# Varying a minibinder against a BrnT family toxin

The target was a bacterial BrnT family toxin: MNIHEFIWNDDIIYHIARHNVDPEEVEEVCFGKPIIVKNKQASKGLNLTYYALGKTESGRYLFVMFIYFKNSRAMVVTARDMDENERKYYRRQSNND

The starting minibinder was: MNFREPAHRRVFLRLARQYRRTMRSYRRQAARGDSRPIRRGFHRLPPAYNFLAFADAVSGSGDDDLLEFLLGITDRFLAQAEAFLGL

A model of the two together, with the target as the first chain:
């Protein structure tokens, strides 16, 4: 999947700010080399939902949940630091680079 | 659907009814003619539907912060759609 741009609004920005995440960090993760997993439970609508696990330019490990729309656009649902299990999974997968 | 708090379930069901009502109004207006306000109203509806679907999907998870965010952003998107449609 290719994401060309993220759709942002103030509600999303304020929500992720509660986890000390800003939109730039989300974009660094998602436009970098993330591990992307489909969320089958939340993909029952017209659009698919995914998780991205990735690292910001500063080295921060983020979990990003987003809705994927037609025309390569995405909308963030939430973003936060990875928990310990997510970090272990991410490191194992990215060590094969 | 497996909401753990009755208040969350009541809000979800209200928003689902509001979505259906707003979508019907959009379809009625769009059938009479296209306009910038009608198009702007419609651009709020698909994301609102996805937020509702996700709220349903996480309704039993116990993550009240995420659930309340999803219900809140749905409400705001529907209010914006209604405003654009003149409702």
């Amino acid at each position: 999947m290719n994401i060309h741009e993220f759709i942002w609004n103030d509600d999303i920005i304020y929500h992720i700010a509660r986890h000390n995440v800003d939109p730039e960090e989300v974009e660094e993760v998602c436009f970098g080399k993330p591990i992307i997993v489909k969320n089958k439970q939340a993909s029952k609508g017209l659009n698919l939902t995914y998780y991205a696990l990735g690292k910001t330019e500063s080295g921060r490990y983020l979990f990003v949940m987003f809705i994927y729309f037609k025309n390569s656009r995405a909308m963030v649902v939430t973003a936060r630091d990875m928990d310990e299990n997510e970090r272990k999974y991410y490191r194992r997968q990215s060590n094969n680079d | 659907m497996n909401f753990r708090e009755p208040a969350h379930r009541r809000v979800f069901l209200r928003l689902a009814r509001q979505y259906r009502r707003t979508m019907r109004s959009y379809r009625r207006q769009a059938a009479r003619g296209d306009s910038r306000p009608i198009r702007r109203g419609f651009h709020r509806l698909p994301p609102a539907y996805n937020f509702l679907a996700f709220a349903d999907a996480v309704s039993g998870s116990g993550d009240d912060d995420l659930l309340e965010f999803l219900l809140g952003i749905t409400d705001r998107f529907l209010a914006q759609a209604e405003a654009f449609l003149g409702l």

All structures here were modelled, so every effect on binding is a prediction and not a measurement.

## The side chains of binder helices 2 and 3

The first mutant, Y49W+A57N+I73Y, performed about as well in silico as the starting design, which stayed on as the reference, meaning the best design so far. All three side chains grew, two on helix 2 and one on helix 3. Neither version could be placed reliably on the target, leaving no contacts to compare.

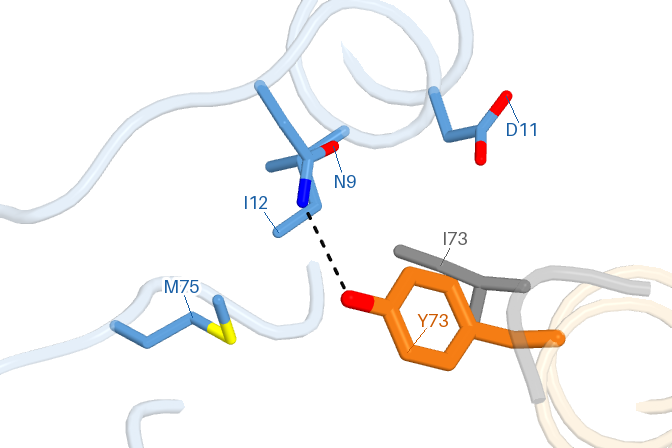
Binder I73Y is shown with target N9, D11, I12 and M75, with the old side chain gray, the new one orange and target residues blue. Only one of the repeated predictions is pictured each time, with dashes for its possible hydrogen bonds; only those that persist from model to model count as bonds in the text.

F77I underperformed the reference in silico. It exchanged an aromatic ring on helix 3 for a smaller, branched hydrocarbon. The ring may have offered something that hydrophobicity alone did not, though the binder's placement remained uncertain.

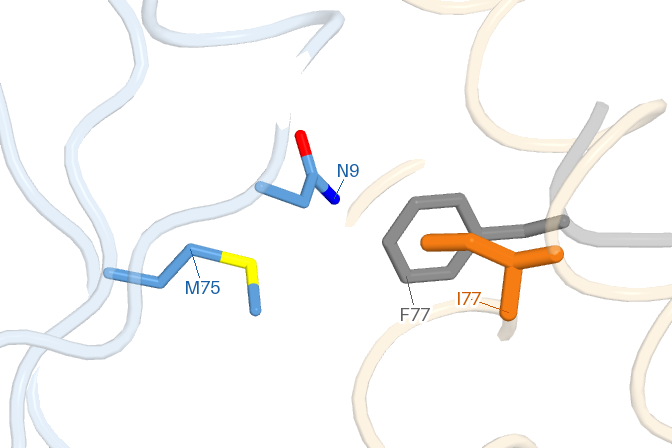
Binder F77I is shown with target N9 and M75.

With F51Q, the modelled interface deteriorated. A polar amide replaced a nonpolar ring on helix 2, which suggested a preference for hydrophobic character here, although there were no dependable contacts to confirm it.

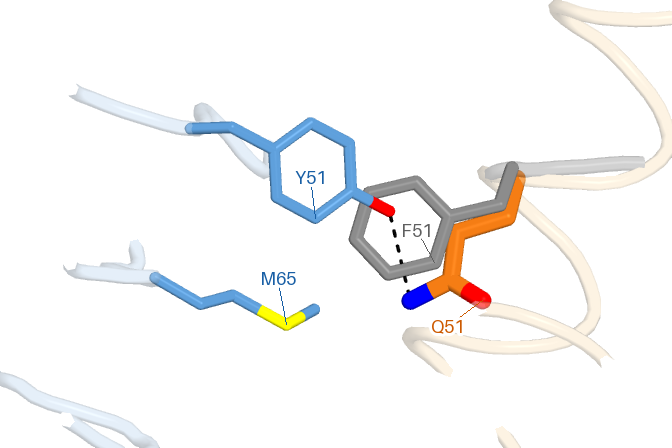
Binder F51Q appears with target Y51 and M65, with the old binder laid onto the new pose.

Y49A+F51N+A57V also underperformed in silico. Helix 2 gave up two aromatic rings and gained a valine, still without a settled position on the target. A polar residue at binder position 51 may again have been costly, but its effect could not be separated from the others.

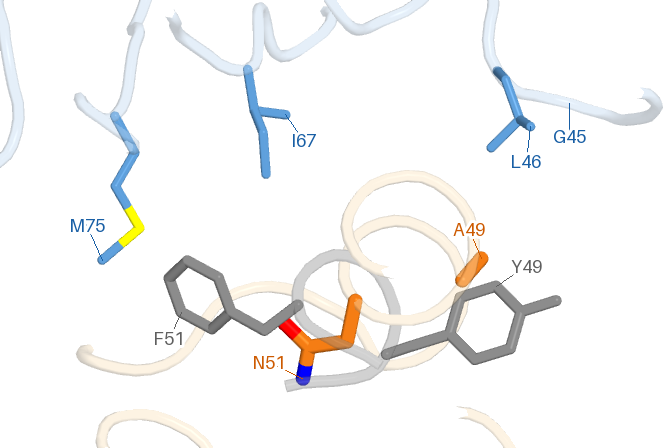
Binder F51N and Y49A appear with target G45, L46, I67 and M75.

F69S made the modelled interface deteriorate. Serine removed most of the nonpolar surface at this helix 3 position, a plausible cost that could not be traced to particular contacts.

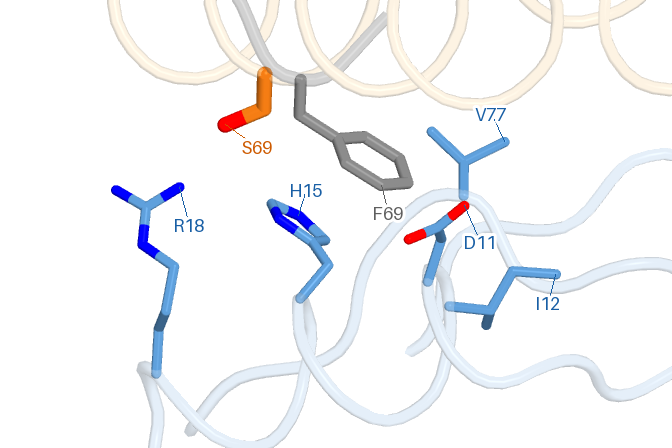
Binder F69S is drawn with target D11, I12, H15, R18 and V77.

The mutant N50Y+F69Y+I73E underperformed in silico. It added a bulky ring to helix 2, and a hydroxyl and a negative charge to helix 3. Burying a charge is usually unfavorable, but the pose was too uncertain to tell whether that happened.

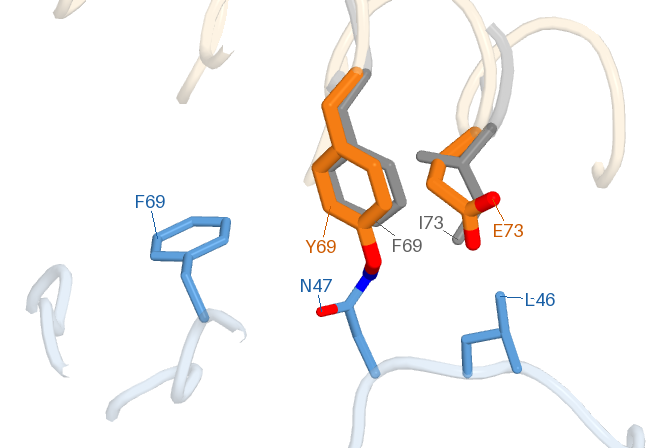
Binder F69Y and I73E appear with target L46, N47 and F69, with the old binder laid onto the new pose.

After D65K, the modelled interface deteriorated as well. The substitution reversed a charge early in helix 3, hinting that an acid suited this position better than a base. No target partner could be assigned with confidence.

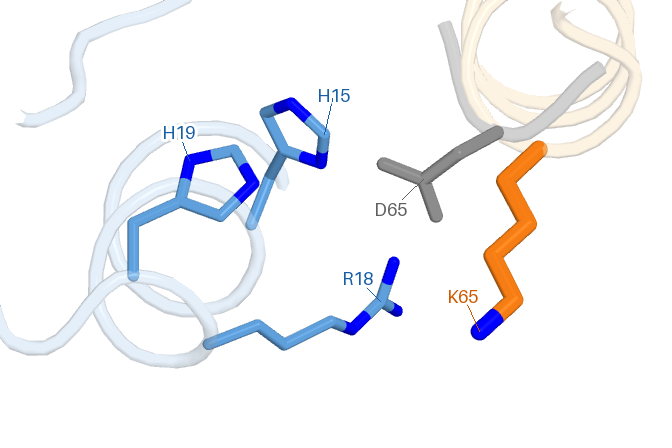
Binder D65K is shown with target H15, R18 and H19.

F69S+R76Y underperformed the reference in silico. Helix 3 lost its ring at position 69 and traded a positive charge for a ring at 76, and the pose stayed unresolved. Serine had already been unfavorable alone, and the tyrosine did not rescue it.

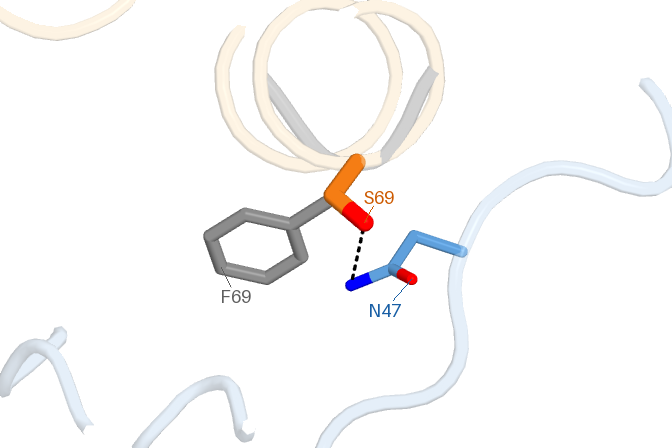
Binder F69S appears with target N47, with the old binder laid onto the new pose.

## Binder helix 2 and the near end of helix 3

With P46V+Y49S+F54A, the modelled interface improved greatly, and this mutant became the reference. The binder now had a defined pose. Its V46 rested against target L46 and F69, while its S49 lay along target loop residues G45 and L46 and hydrogen-bonded to the backbone of the latter. Binder A54 only grazed target A42 and V77.

Removing two large rings may have let helix 2 approach the target, and replacing proline may have relaxed the local backbone. Because the substitutions came together, none could take individual credit.

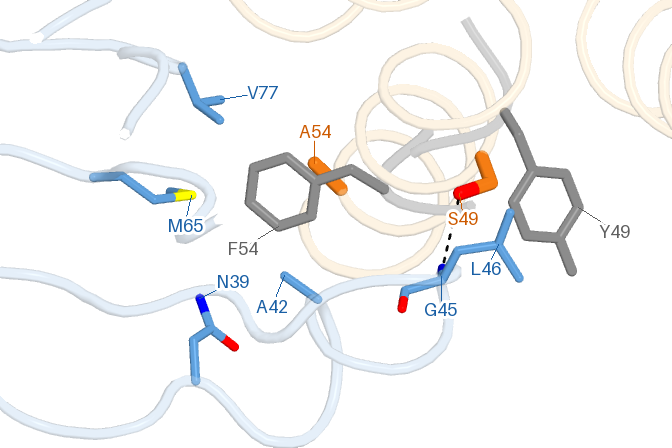
Binder F54A and Y49S are drawn with target N39, A42, G45, L46, M65 and V77.

D65P+F69L underperformed the new reference by a wide margin in silico. Binder F69 had packed against D11, I12 and H15 of a target helix, and binder D65 had brushed target H15, R18 and H19. The mutant no longer had a reliable pose. Losing the acid, constraining the backbone with proline and removing the flat ring could each have contributed.

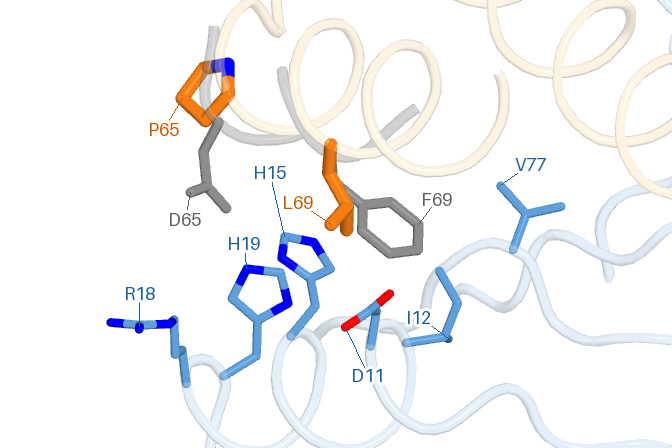
Binder F69L and D65P appear with target D11, I12, H15, R18, H19 and V77.

The substitutions V46E+F51H+L70F made the modelled interface deteriorate sharply, and the pose again became uncertain. In the reference, binder F51 covered I67, M75 and V77 on the target's strands, and binder V46 also had hydrophobic partners. Histidine and glutamate probably suited those oily surfaces poorly. Binder L70 had only skimmed target V77, and the effect of a ring there was unclear.

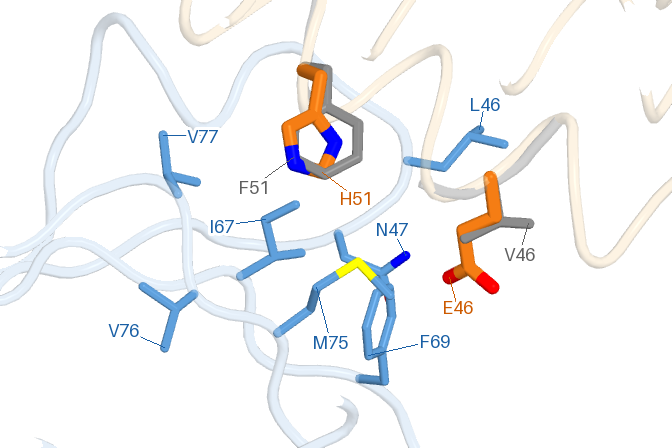
Binder F51H and V46E, laid onto the earlier design's pose, appear with target residues including L46, I67, F69, M75 and V77.

V46L+F51Y+A57N strongly underperformed in silico, with the binder shifting on the target. Binder Y51 hydrogen-bonded to target N9 and packed on target I12 and M75, leaving target I67 and V77. Binder L46 found no steady partner, and binder position 57 moved from target Q41 and A42 to T49.

Although binder N50 gained contacts, binder S49 lost its hydrogen bond to the target loop. The new tyrosine hydroxyl may have drawn the helix out of register, though either accompanying substitution could also have moved it.

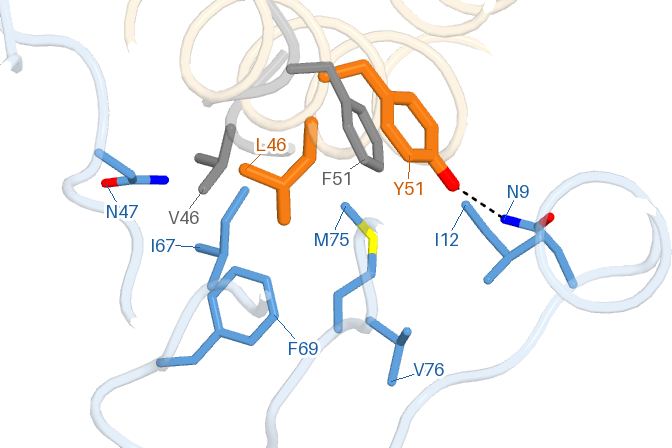
Binder F51Y and V46L are shown with target residues including N9, I12, I67, F69 and M75.

A57Y+F69Y left the modelled interface about level, so the reference was kept. Binder Y57 reached target N39 and M65 in addition to Q41 and A42, while binder Y69 held target D11 and H15 but let go of I12. Elsewhere, binder A53 lost target A42 and binder I73 lost target I12. The gains and losses may have cancelled out.

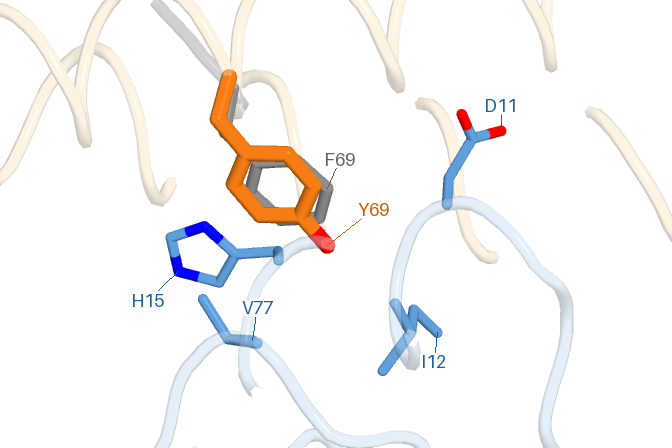
Binder F69Y is drawn with target D11, I12, H15 and V77.

## The binder's face toward the target loop and strands

A53T caused a large deterioration of the modelled interface. The binder's alanine had nestled against target A42 and K44, whereas threonine kept only A42. Farther along the helix, binder V46 lost target L46 and F69, and binder S49 lost its bond to the target backbone. New packing of binder F51 on target I12 and binder L70 on target V77 did not compensate. The branched side chain probably needed more room than the loop allowed.

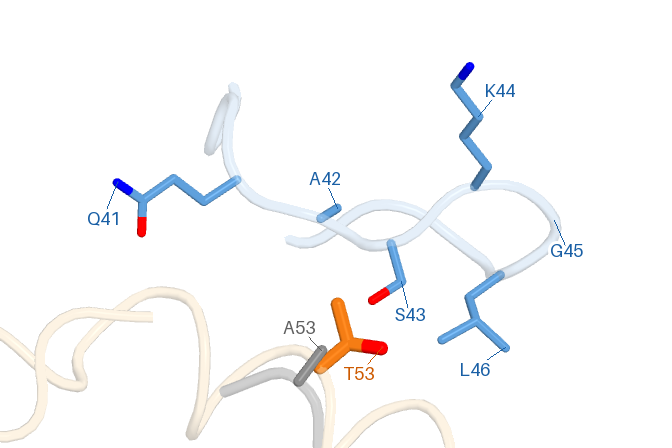
Binder A53T is shown with target Q41, A42, S43, K44, G45 and L46.

A54V far outperformed the reference in silico and took its place. Where alanine had scarcely reached target A42 and V77, valine packed against V77. Binder L66 also gained target H15, although binder N50 lost a hydrogen bond to target T49 and binder A53 lost contact with target A42.

This single substitution isolated the benefit, and the two extra methyl groups probably filled a hydrophobic gap. Similar increases in size had thus produced opposite results at adjacent positions, which point in different directions on a helix.

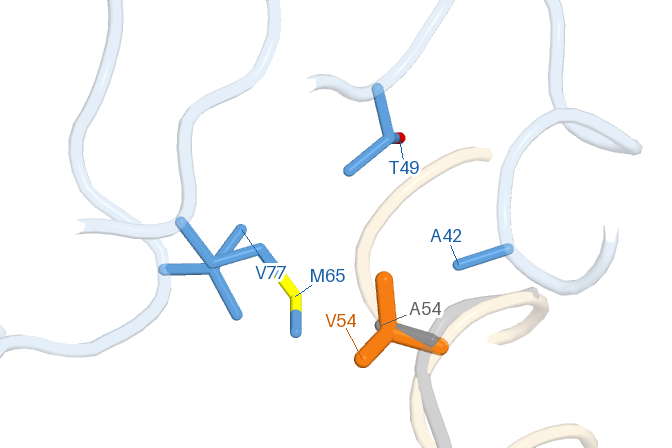
Binder A54V appears with target A42, T49, M65 and V77.

With N50F+A57L, the modelled interface deteriorated severely. Binder N50 had touched target G45, N47 and I67 and hydrogen-bonded to the N47 backbone. Phenylalanine, whose side chain cannot make that bond, lay against target L48 and I67. Binder position 57 traded target A42 for Q41 and L46, while binder V46 and S49 both lost target L46. Together, the larger residues seemed to disturb the fit against the loop.

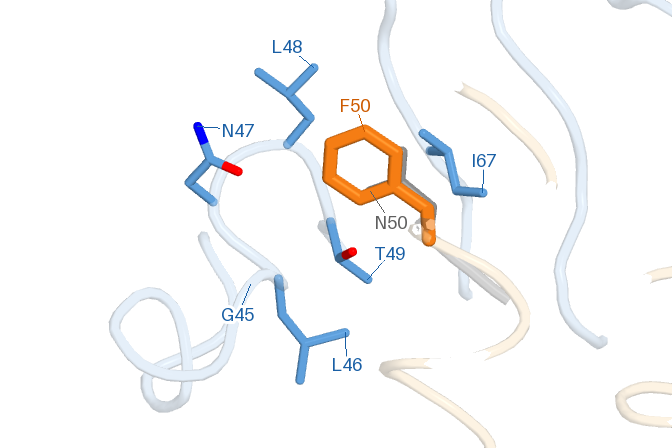
Binder N50F is drawn with target G45, L46, N47, L48, T49 and I67.

V46H+V54S+F69Y roughly matched the reference in silico and was not carried forward. Binder H46 kept target L46 and F69 and added a hydrogen bond to target N47. Binder S54 made only glancing contact with target A42, M65 and V77, and binder Y69 retained just target H15. New polar contacts, including one from binder N50 to the backbone of target A42, may have offset the thinner packing.

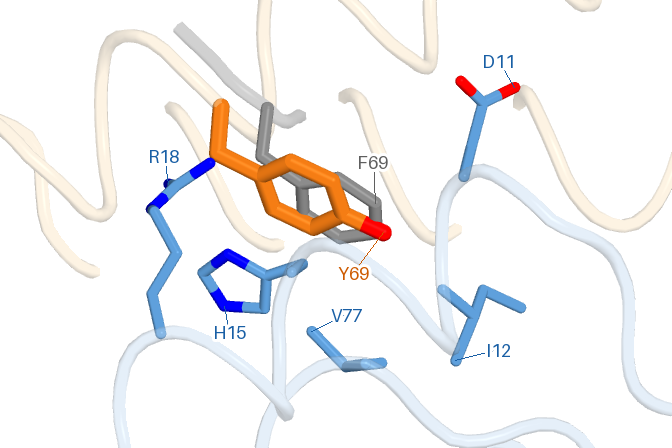
Binder F69Y appears with target D11, I12, H15, R18 and V77.

The mutant A53Q underperformed in silico. Glutamine gave up alanine's contact with target K44 and merely brushed target A42. Binder P47 gained target M75, but binder S49, N50 and F51 lost their packing on target L46, G45 and V77, respectively. As with threonine, a larger polar residue here appeared to unsettle its neighbors.

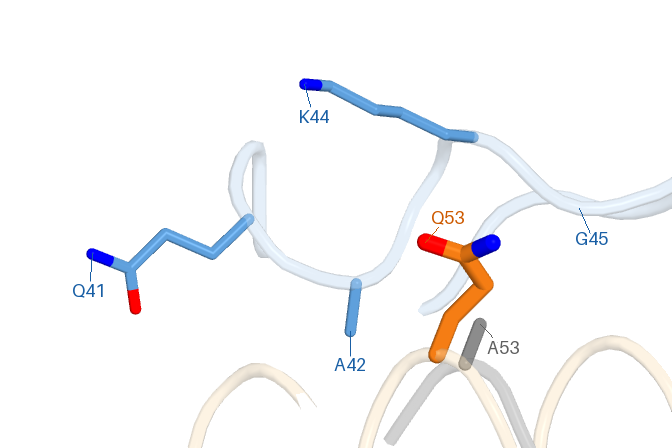
Binder A53Q is shown with target Q41, A42, K44 and G45.

P47Y+L70T improved the modelled interface and became the reference. The binder's proline had made only faint contact with target F69 and M75, while tyrosine packed against both. Binder T70, like the leucine before it, hardly reached target V77. Binder N50 gained a hydrogen bond to the backbone of target L46 but lost target G45, and binder L66 lost target H15.

Aromatic rings pair well with phenylalanine and methionine, making the tyrosine a plausible contributor, but neither substitution was tested alone.

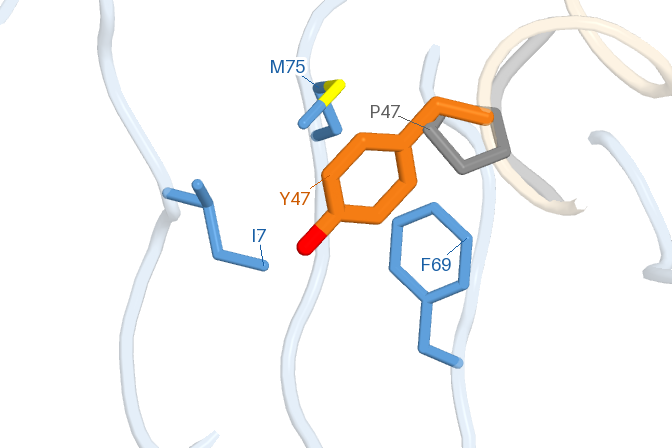
Binder P47Y is drawn with target I7, F69 and M75.

## The interface as a whole

The best design overall carried P46V+P47Y+Y49S+F54V+L70T relative to the start. It far outperformed that design in silico, and its interface was predicted with confidence.

Its sequence was: MNFREPAHRRVFLRLARQYRRTMRSYRRQAARGDSRPIRRGFHRLVYASNFLAVADAVSGSGDDDLLEFTLGITDRFLAQAEAFLGL

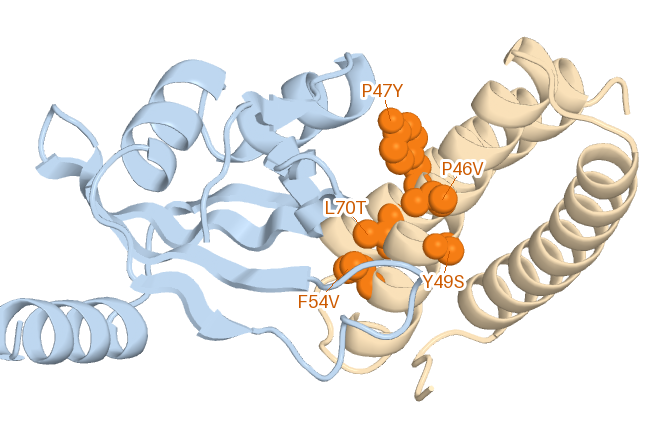
The whole final complex is shown with the target pale blue, the binder pale orange and the side chains that differ from the start as orange spheres.

Over the target's strands, the predictions favored hydrophobic and aromatic side chains from helix 2. Binder F51 covered target I67, M75 and V77, binder Y47 met target F69 and M75, and a compact valine at 54 reached target V77. Binder V46 spanned target L46 and F69, a role histidine also filled in one combination.

Along the target loop, the predictions favored smaller residues. Binder S49 and N50 supplied short polar side chains that hydrogen-bonded to the loop's backbone, and alanine was the best residue tried at 53. Binder A57 sat against target Q41 and A42, where tyrosine was tolerated in one mutant.

Helix 3 combined complementary charge with nonpolar packing. In the final model, binder D65 formed a salt bridge with target R18, and binder R76 formed one with target D11. Binder F69 and I73 lay against the target helix around I12, while binder L66 met target T78 and binder F77 met target M75.

The predictions argued against enlarging binder position 53, making 51 polar, reversing the charge at 65 and removing the rings at 69 or 77. Mutants with rings at 50 also fared poorly, and no design with phenylalanine at 54 had a reliable pose, although neither effect was isolated.